# Side-chain replacements in a minibinder for carbon monoxide dehydrogenase

The target is a bacterial carbon monoxide dehydrogenase, or possibly one domain of it.

Target sequence: MITIENYLTTEKDVESVWKFFNDVAAIAGCVPTCRSFQKIDENTVSCDLRLKLGLIPLDSKAVVSITERKNDRYLEARGETEPGEVTKKFGKVVTESKTKLHIILELEEINPTKTRIHFKINANAVGQMKRIYESIIGGQRAKLESQFVANVGKVMGAPIVIEGLPQVA

Starting binder sequence: GEEEEFEKLANEFLDKIADAAEKGIKPAFDVAKDFLEKVRKKNYEIYQGLKYVAAPAFFLYSLLFGSDENQ

Modelled complex:
Amino acid sequence: MITIENYLTTEKDVESVWKFFNDVAAIAGCVPTCRSFQKIDENTVSCDLRLKLGLIPLDSKAVVSITERKNDRYLEARGETEPGEVTKKFGKVVTESKTKLHIILELEEINPTKTRIHFKINANAVGQMKRIYESIIGGQRAKLESQFVANVGKVMGAPIVIEGLPQVA
Amino acid sequence: GEEEEFEKLANEFLDKIADAAEKGIKPAFDVAKDFLEKVRKKNYEIYQGLKYVAAPAFFLYSLLFGSDENQ
């Protein structure tokens, strides 16, 4: 399992930040590879993703559902990739290549105009997939987090600053 | 049969991507692109299937960075 976790700060009130993260369509808009999405209900969004390798399009579909909300401050979501189109001949191998996500987000009011965001994303991957994720994430974590945070700040309309993880003493 | 060939190619494909990813994202993209292009010339149906193997391999990257930064 690969974990992406950090603490963030933004100069927005906690109620506005909650409203943003509680909106599955707004979150889908933060994903750079999302070409289109469909809001299935208040908890669930389906995103059509495209990553290009030169001229080769790699298409997939991700379905993400909010599974728990507490006190307008805590949110859990679960998601997985679905192969965009699975051929009958190759369905077993394609199905085994799925990635499952478990997302936790927790908000803390620092003051009436400032919010701390704690997020944790767990990706369940095994075998070669785990090797690939560990190599890419392990070597690029700070850059990946900075780009994602910048995307979220742009869509939310307020800059987000990365605090970093608490150090173990 | 063709399903057995696909499984062998998919495993080889993922191994080559994993080996290249130890050197960085750009080498991983290059290896994936080159492998797919070679298979496309030999068996288009297997090539189409391998795209569905490649997509999840880069999924976490695609969520955070965006699309074709490999170019």

All structures and changes in binding described here are computed, not measured.

1. For this binder, F6->Y with F29->K is predicted to hinder binding severely. In the starting design, F6 on helix 1 rests against target F90 and V93, and F29 on helix 2 against target L51 and L53. The mutant has no reliable modelled pose. Adding a hydroxyl to one nonpolar patch and a charge to the other may be costly, but the two effects cannot be separated. The starting sequence remains the working design.

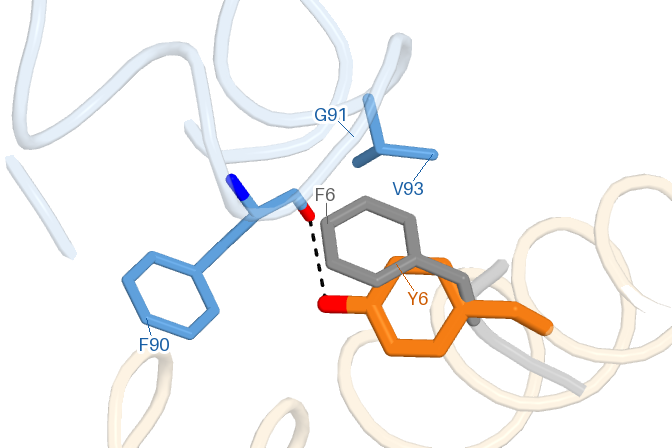
Replacement F6->Y beside target F90, G91 and V93, with the old side chain in gray, the new one in orange and target residues in blue. Only one of the repeated predictions is pictured each time, with dashes for its possible hydrogen bonds; some don't hold up in repeat predictions, and the text doesn't count them.

2. The predicted outcome of L36->E is a large loss of binding. L36 on helix 2 lies against target I56, and without it the binder finds no dependable placement. A carboxylate is probably a poor partner for isoleucine, which offers nothing to compensate for the water it displaces. The replacement is dropped.

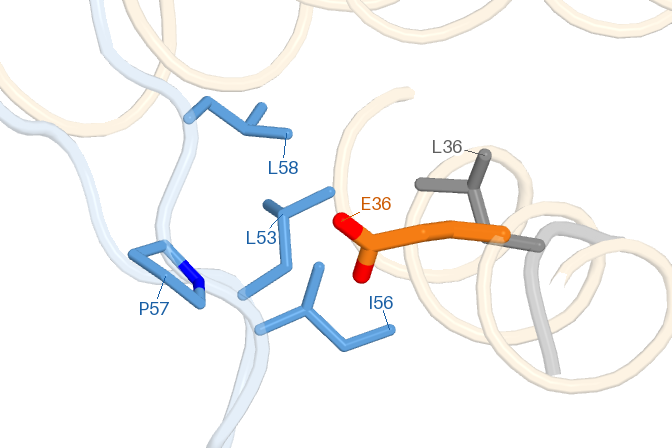
L36->E laid onto the earlier design's pose, near target L53, I56, P57 and L58.

3. In this binder, combining A10->W, N11->F and E45->F reduces predicted binding. On helix 1, W10 meets target V93 and M129 where alanine only grazed V93, while F11 trades a faint touch on target Q128 for no lasting contact. On helix 3, F45 still meets target F90 but cannot form the glutamate's salt bridge to target K89, and binder E2 loses its bridge to that lysine too. The added aromatic surface may not repay the lost charge pairing. None of the three is kept.

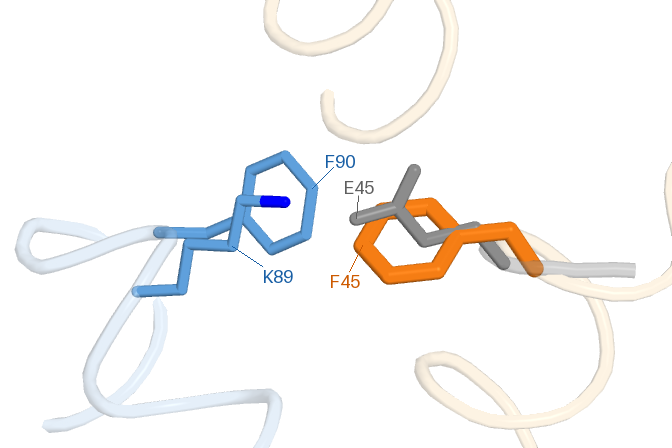
E45->F with target K89 and F90.

4. The F6->L, F29->H, F65->L mutant is predicted to bind less tightly than the working design. L6 keeps target F90 but loses V93, and H29 keeps target L53 but loses L51. At the end of helix 3, F65 lies along target K143, L144 and Q147, whereas leucine only brushes Q147. Each site covers less of the target, a plausible shared cause, and the mutant is set aside.

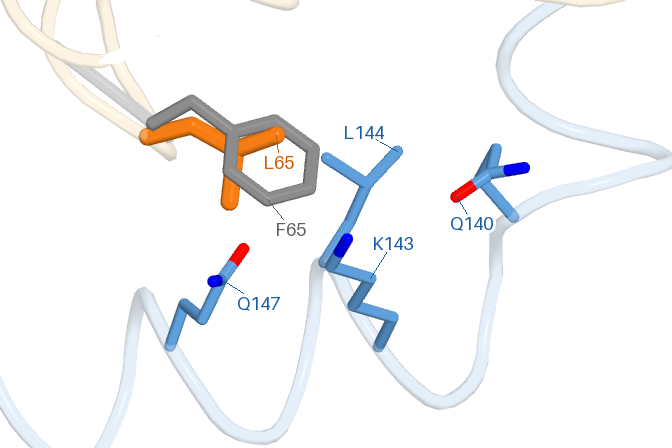
F65->L with target Q140, K143, L144 and Q147.

5. For this binder, F29->H, A54->G and P56->L together are expected to hinder binding greatly. Besides the leucine contacts of F29, the changes affect two helix 3 sites: A54 meets target L58, and P56 meets target S97 while its backbone hydrogen-bonds to target Y133. No trustworthy complex emerges. Glycine removes a contacting methyl group and may loosen the helix, but no single replacement can be blamed. All are discarded.

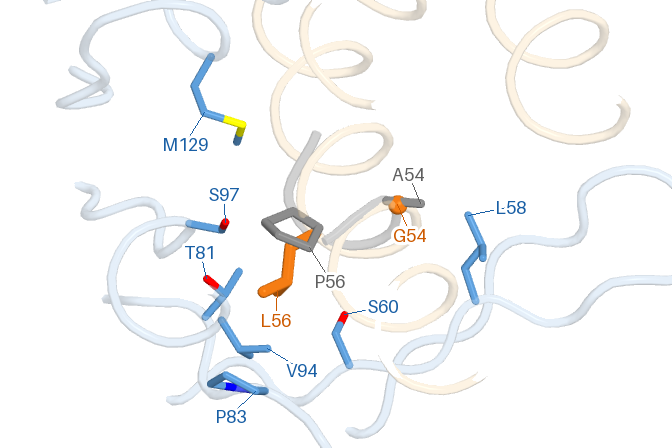
P56->L and A54->G laid onto the earlier design's pose, among target L58, S60, T81, P83, V94, S97 and M129.

6. The computed outcome of E3->D, F29->V and P56->F is no real change in binding. Binder position 3 stays marginal near target K89, and V29 holds target L53 but not L51. F56 exchanges target S97 for T81, E82, P83 and V94, preserving the backbone bond to Y133. Position 56 thus seems to have room for a larger side chain, though gains and losses may be cancelling. The working design is unchanged.

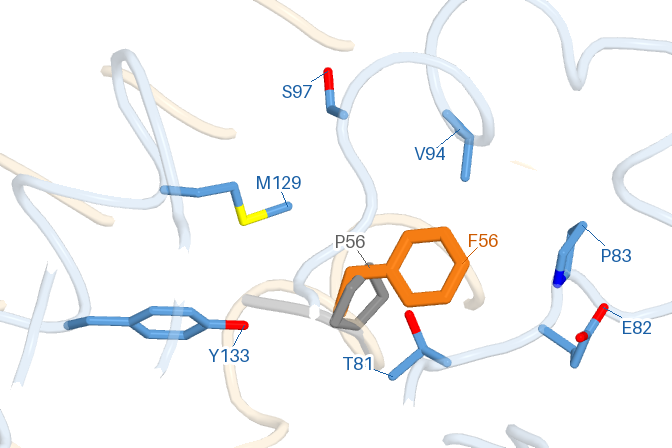
P56->F among target T81, E82, P83, V94, S97, M129 and Y133.

7. In this binder, L36->I with L64->M sharply reduces predicted binding. L36 contacts target I56, and L64 on helix 3 contacts target L144 and F148. The mutant cannot be placed with confidence, and the contacts do not explain why such conservative changes cost so much. Isoleucine's branching near the backbone or methionine's flexibility could contribute. Both leucines stay.

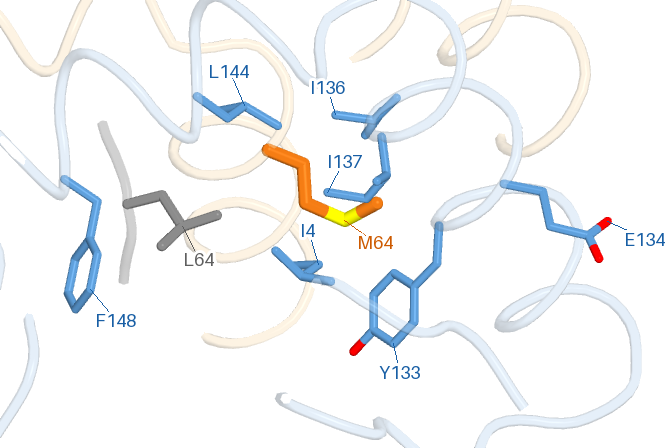
L64->M laid onto the earlier design's pose, near target I4, Y133, E134, I136, I137, L144 and F148.

8. The L63->I mutant is predicted to bind about as tightly as the working design. Both isomers, on helix 3, sit against target V31, and elsewhere binder Y52 picks up target V86. Moving the branch point apparently leaves the nonpolar contact much as it was. The replacement is not adopted.

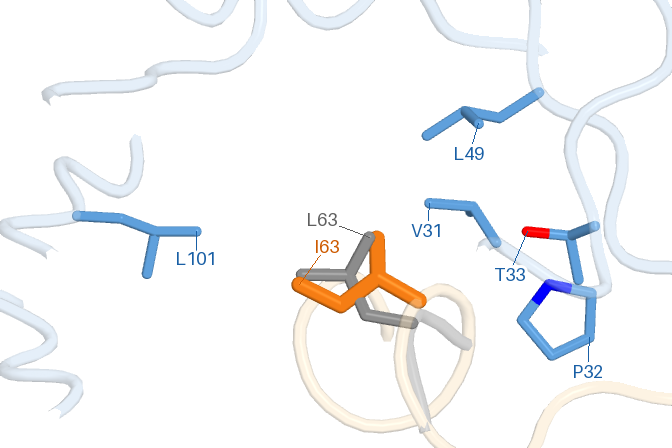
L63->I with target V31, P32, T33, L49 and L101.

9. For this binder, the set E22->R, Y47->F and A57->L is predicted to hinder binding heavily. E22 on helix 1 forms a salt bridge with target R131; on helix 3, Y47 skims target I56 and A57 lies against target M129. The mutant's position on the target is unresolved. Arginine facing arginine would turn attraction into repulsion, and leucine may crowd the alanine's site, although neither is tested alone. The set is rejected.

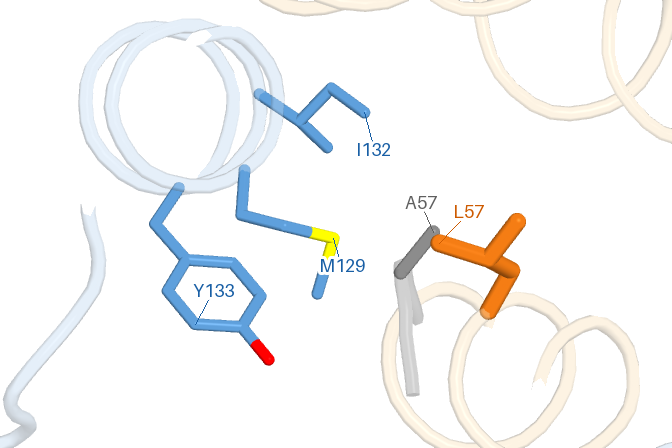
A57->L laid onto the earlier design's pose, beside target M129, I132 and Y133.

10. The predicted outcome of L63->M is a gain in binding. Where leucine meets target V31, methionine meets target F148, and its backbone hydrogen-bonds to target S146. The longer, unbranched chain may reach nonpolar surface that leucine and isoleucine cannot. The wider interface also shifts: binder E37 and Y47 engage target I56, while binder D15 loses its salt bridge to target R131. This mutant becomes the working design.

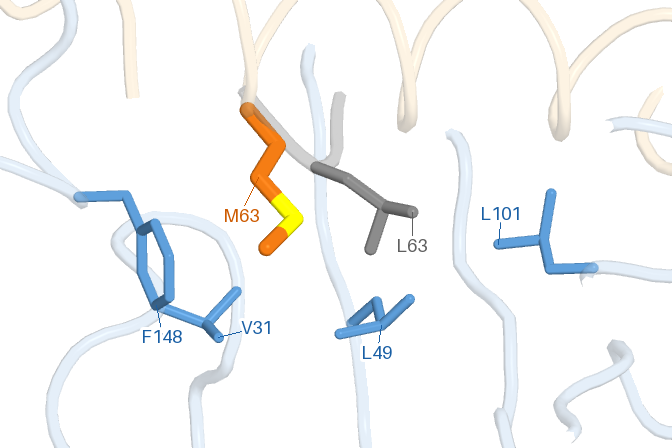
L63->M with target V31, L49, L101 and F148.

11. In this binder, F59->L with S62->G greatly reduces computed binding. Both sites lie on helix 3. In the working design, F59 spreads across target T33, L49, R50, L51, L58 and S60, while S62 only skirts T33 and L51. No convincing pose is found for the mutant. Losing so broadly engaged a ring is a likely cause, though glycine may add to the damage. Neither change is retained.

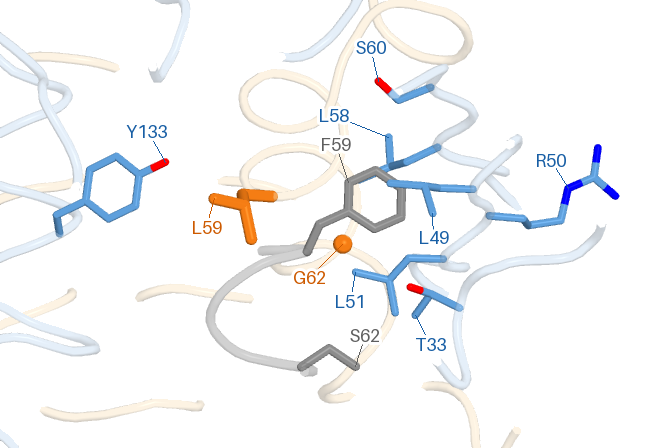
F59->L and S62->G laid onto the earlier design's pose, near target T33, L49, R50, L51, L58, S60 and Y133.

12. The S62->G, F65->Y, S67->D mutant is predicted to bind less tightly than the working design. G62 forms a backbone hydrogen bond to target T33. Position 65 moves from target I137 to K143, L144 and Q147, hydrogen-bonding to the L144 backbone. In the binder's terminal loop, D67 reaches target L51 and the K52 backbone, where serine has no stable partner. Against these gains, binder A57 loses target Y133 and binder F59 loses target T33, so new hydrogen bonds evidently need not mean a better complex. The mutant is not carried forward.

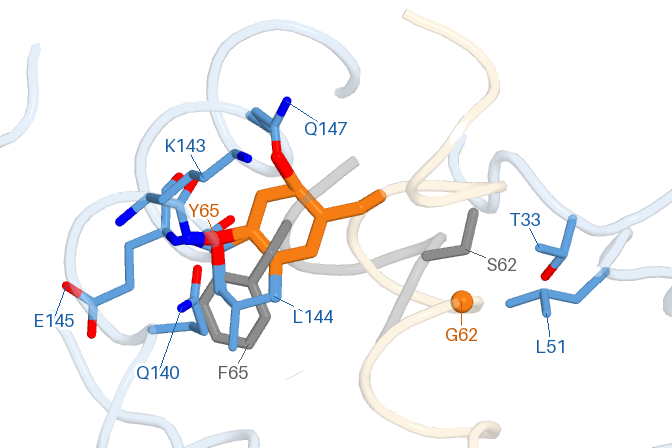
F65->Y and S62->G, with the old binder laid onto the new pose, near target T33, L51, Q140, K143, L144, E145 and Q147.

13. For this binder, S62->G alone is predicted to hinder binding. Serine and glycine both make only glancing contact around target T33 and L51, yet binder A57 and F59 again lose target Y133 and T33, respectively. Glycine's flexibility may unsettle this part of helix 3, which could also account for the loss in mutant 12. S62 stays.

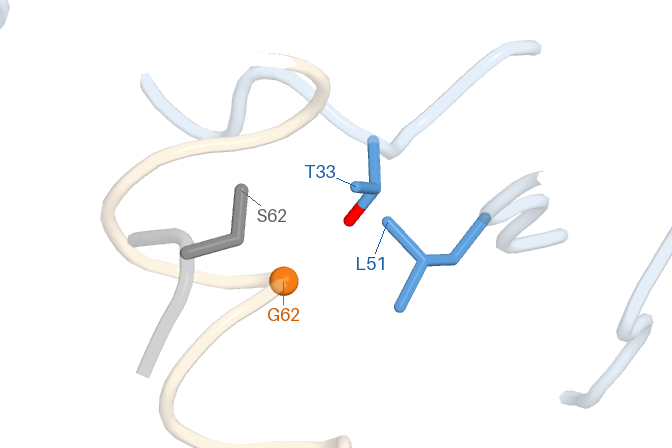
S62->G with target T33 and L51.

14. The computed outcome of P56->Q with F65->Y is a gain in binding. Proline in the working design lies only loosely near target T81, T99 and Y133. Glutamine hydrogen-bonds to target S60, T81 and T99, and its backbone bonds to Y133. Y65 leaves target I137 for Q140 and S146. An amide, able both to donate and to accept hydrogen bonds, suits a hydroxyl-lined site, but the credit belongs to the pair. Both enter the working design.

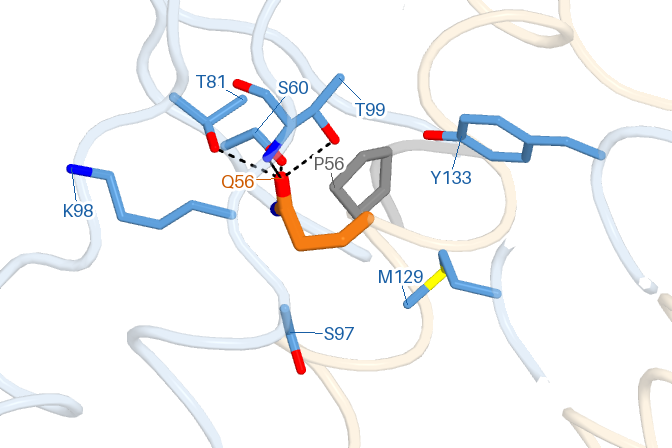
P56->Q among target S60, T81, S97, K98, T99, M129 and Y133.

15. In this binder, Y52->K does not appreciably alter predicted binding. The tyrosine, on helix 3, rests on target P83 and V94. Lysine keeps V94, adds target V86 and hydrogen-bonds to the backbone of target D59, while binder K51 and Q56 lose bonds to target P57 and T99. The trade appears even, with lysine's hydrocarbon stem partly standing in for the ring. Y52 is retained.

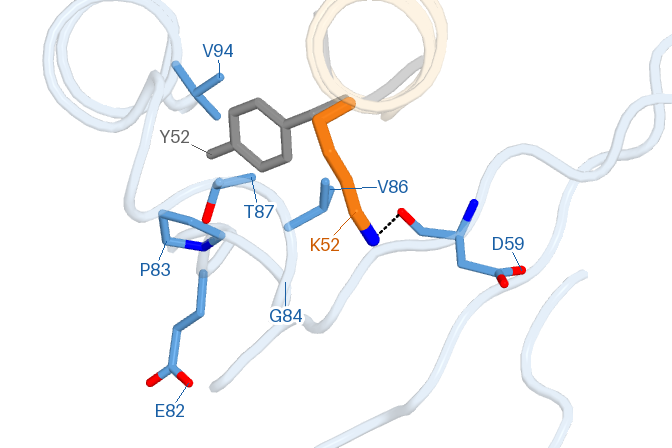
Y52->K with target D59, E82, P83, G84, V86, T87 and V94.

16. The E22->D, A55->L, A57->R mutant is predicted to bind far less tightly than the working design. E22 pairs with target R131, A55 on helix 3 abuts target L58, and A57 abuts target M129 and I132. The mutant yields no credible arrangement. Aspartate may fall short of the arginine, and larger side chains at the alanine sites may hold the helix off the surface. As in mutant 9, positions 22 and 57 change together, so the cause is uncertain. Nothing is kept.

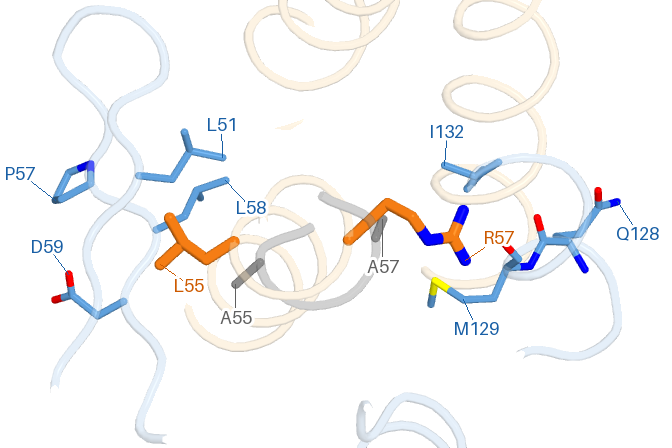
A57->R and A55->L laid onto the earlier design's pose, near target L51, P57, L58, D59, Q128, M129 and I132.

17. For this binder, A10->K, L64->F and S67->D together are predicted to help binding. K10 firms up alanine's faint contact with target V93. F64 retains leucine's contact with target F148 and its backbone bonds to Q147 and F148, and also reaches target F119 and I121. D67 keeps serine's contact with target L51 and adds K52, hydrogen-bonding to its backbone. Fuller occupation of a hydrophobic pocket and a tethered tail are plausible contributors, though neither is isolated. All three join the working design.

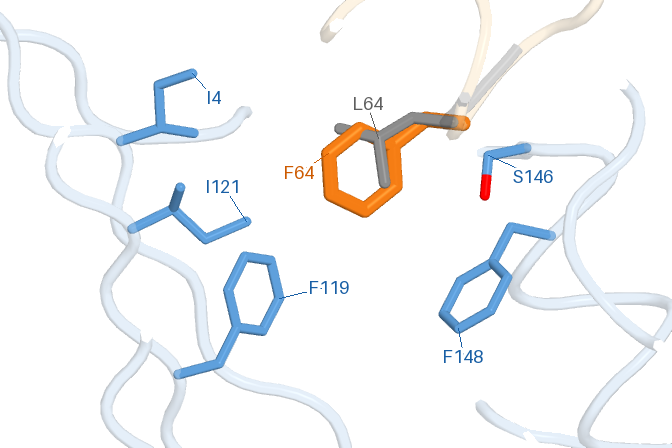
L64->F with target I4, F119, I121, S146 and F148.

18. The predicted outcome of F59->L with Y61->F is a large loss of binding. F59 contacts target L49, A62, T81, T99 and L101, of which leucine reaches only T99. Nearby on helix 3, position 61 keeps target I136 but exchanges I137 for L144. Binder L60 and M63 lose target I4 and V31, and F64 loses its backbone bond to target Q147. Together with mutant 11, this suggests that leucine underfills the site at position 59, although it is never tested alone. Both replacements are dropped.

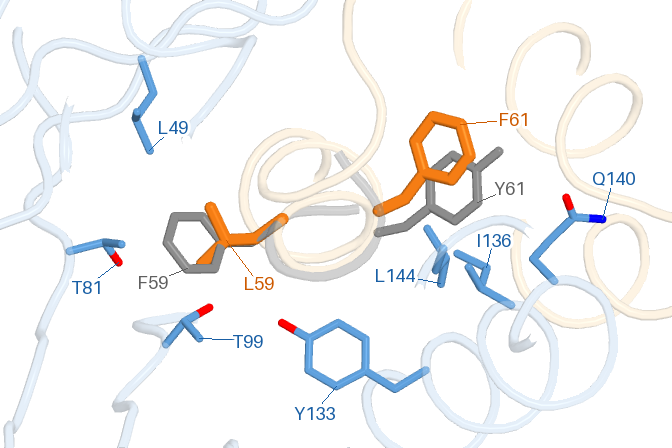
F59->L and Y61->F with target L49, T81, T99, Y133, I136, Q140 and L144.

The best design overall is mutant 17, carrying A10->K, P56->Q, L63->M, L64->F, F65->Y and S67->D. It has a confidently modelled interface and is predicted to bind far better than the starting design.

Final binder sequence: GEEEEFEKLKNEFLDKIADAAEKGIKPAFDVAKDFLEKVRKKNYEIYQGLKYVAAQAFFLYSMFYGDDENQ

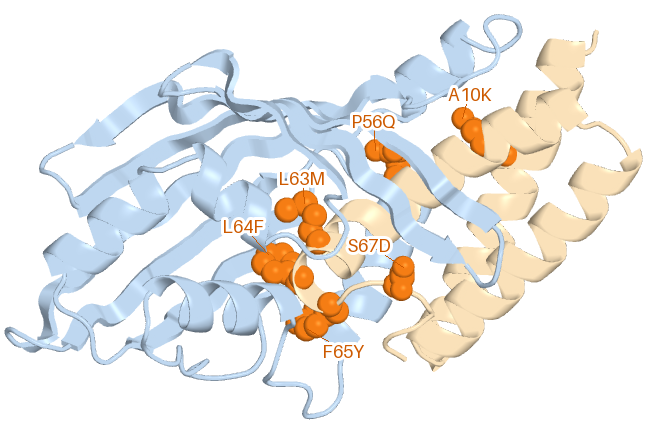
The whole final complex, with the target in pale blue, the binder in pale orange and side chains that differ from the start as orange spheres.

The predictions favor an interface carried chiefly by binder helix 3. They favor large aromatic rings at position 59, facing target L49, A62 and L101, and at position 64, facing target F119, I121 and F148, with methionine at 63 in preference to leucine or isoleucine. Polar groups suit the sites that offer partners: glutamine at 56 by target T81 and T99, tyrosine at 65 by target K143 and S146, and aspartate at 67 by the target K52 backbone. Around this core, the favored design keeps nonpolar F6, F29 and L36 against target F90, L53 and I56, respectively, and acidic residues opposite target K89 and R131.

The clearest things to avoid, according to the predictions, are glutamate at binder position 36 and glycine at 62, each unfavorable on its own. Evidence from combined replacements also argues against shrinking F59, enlarging A55 or A57, and disturbing the salt bridges of E22 and E45.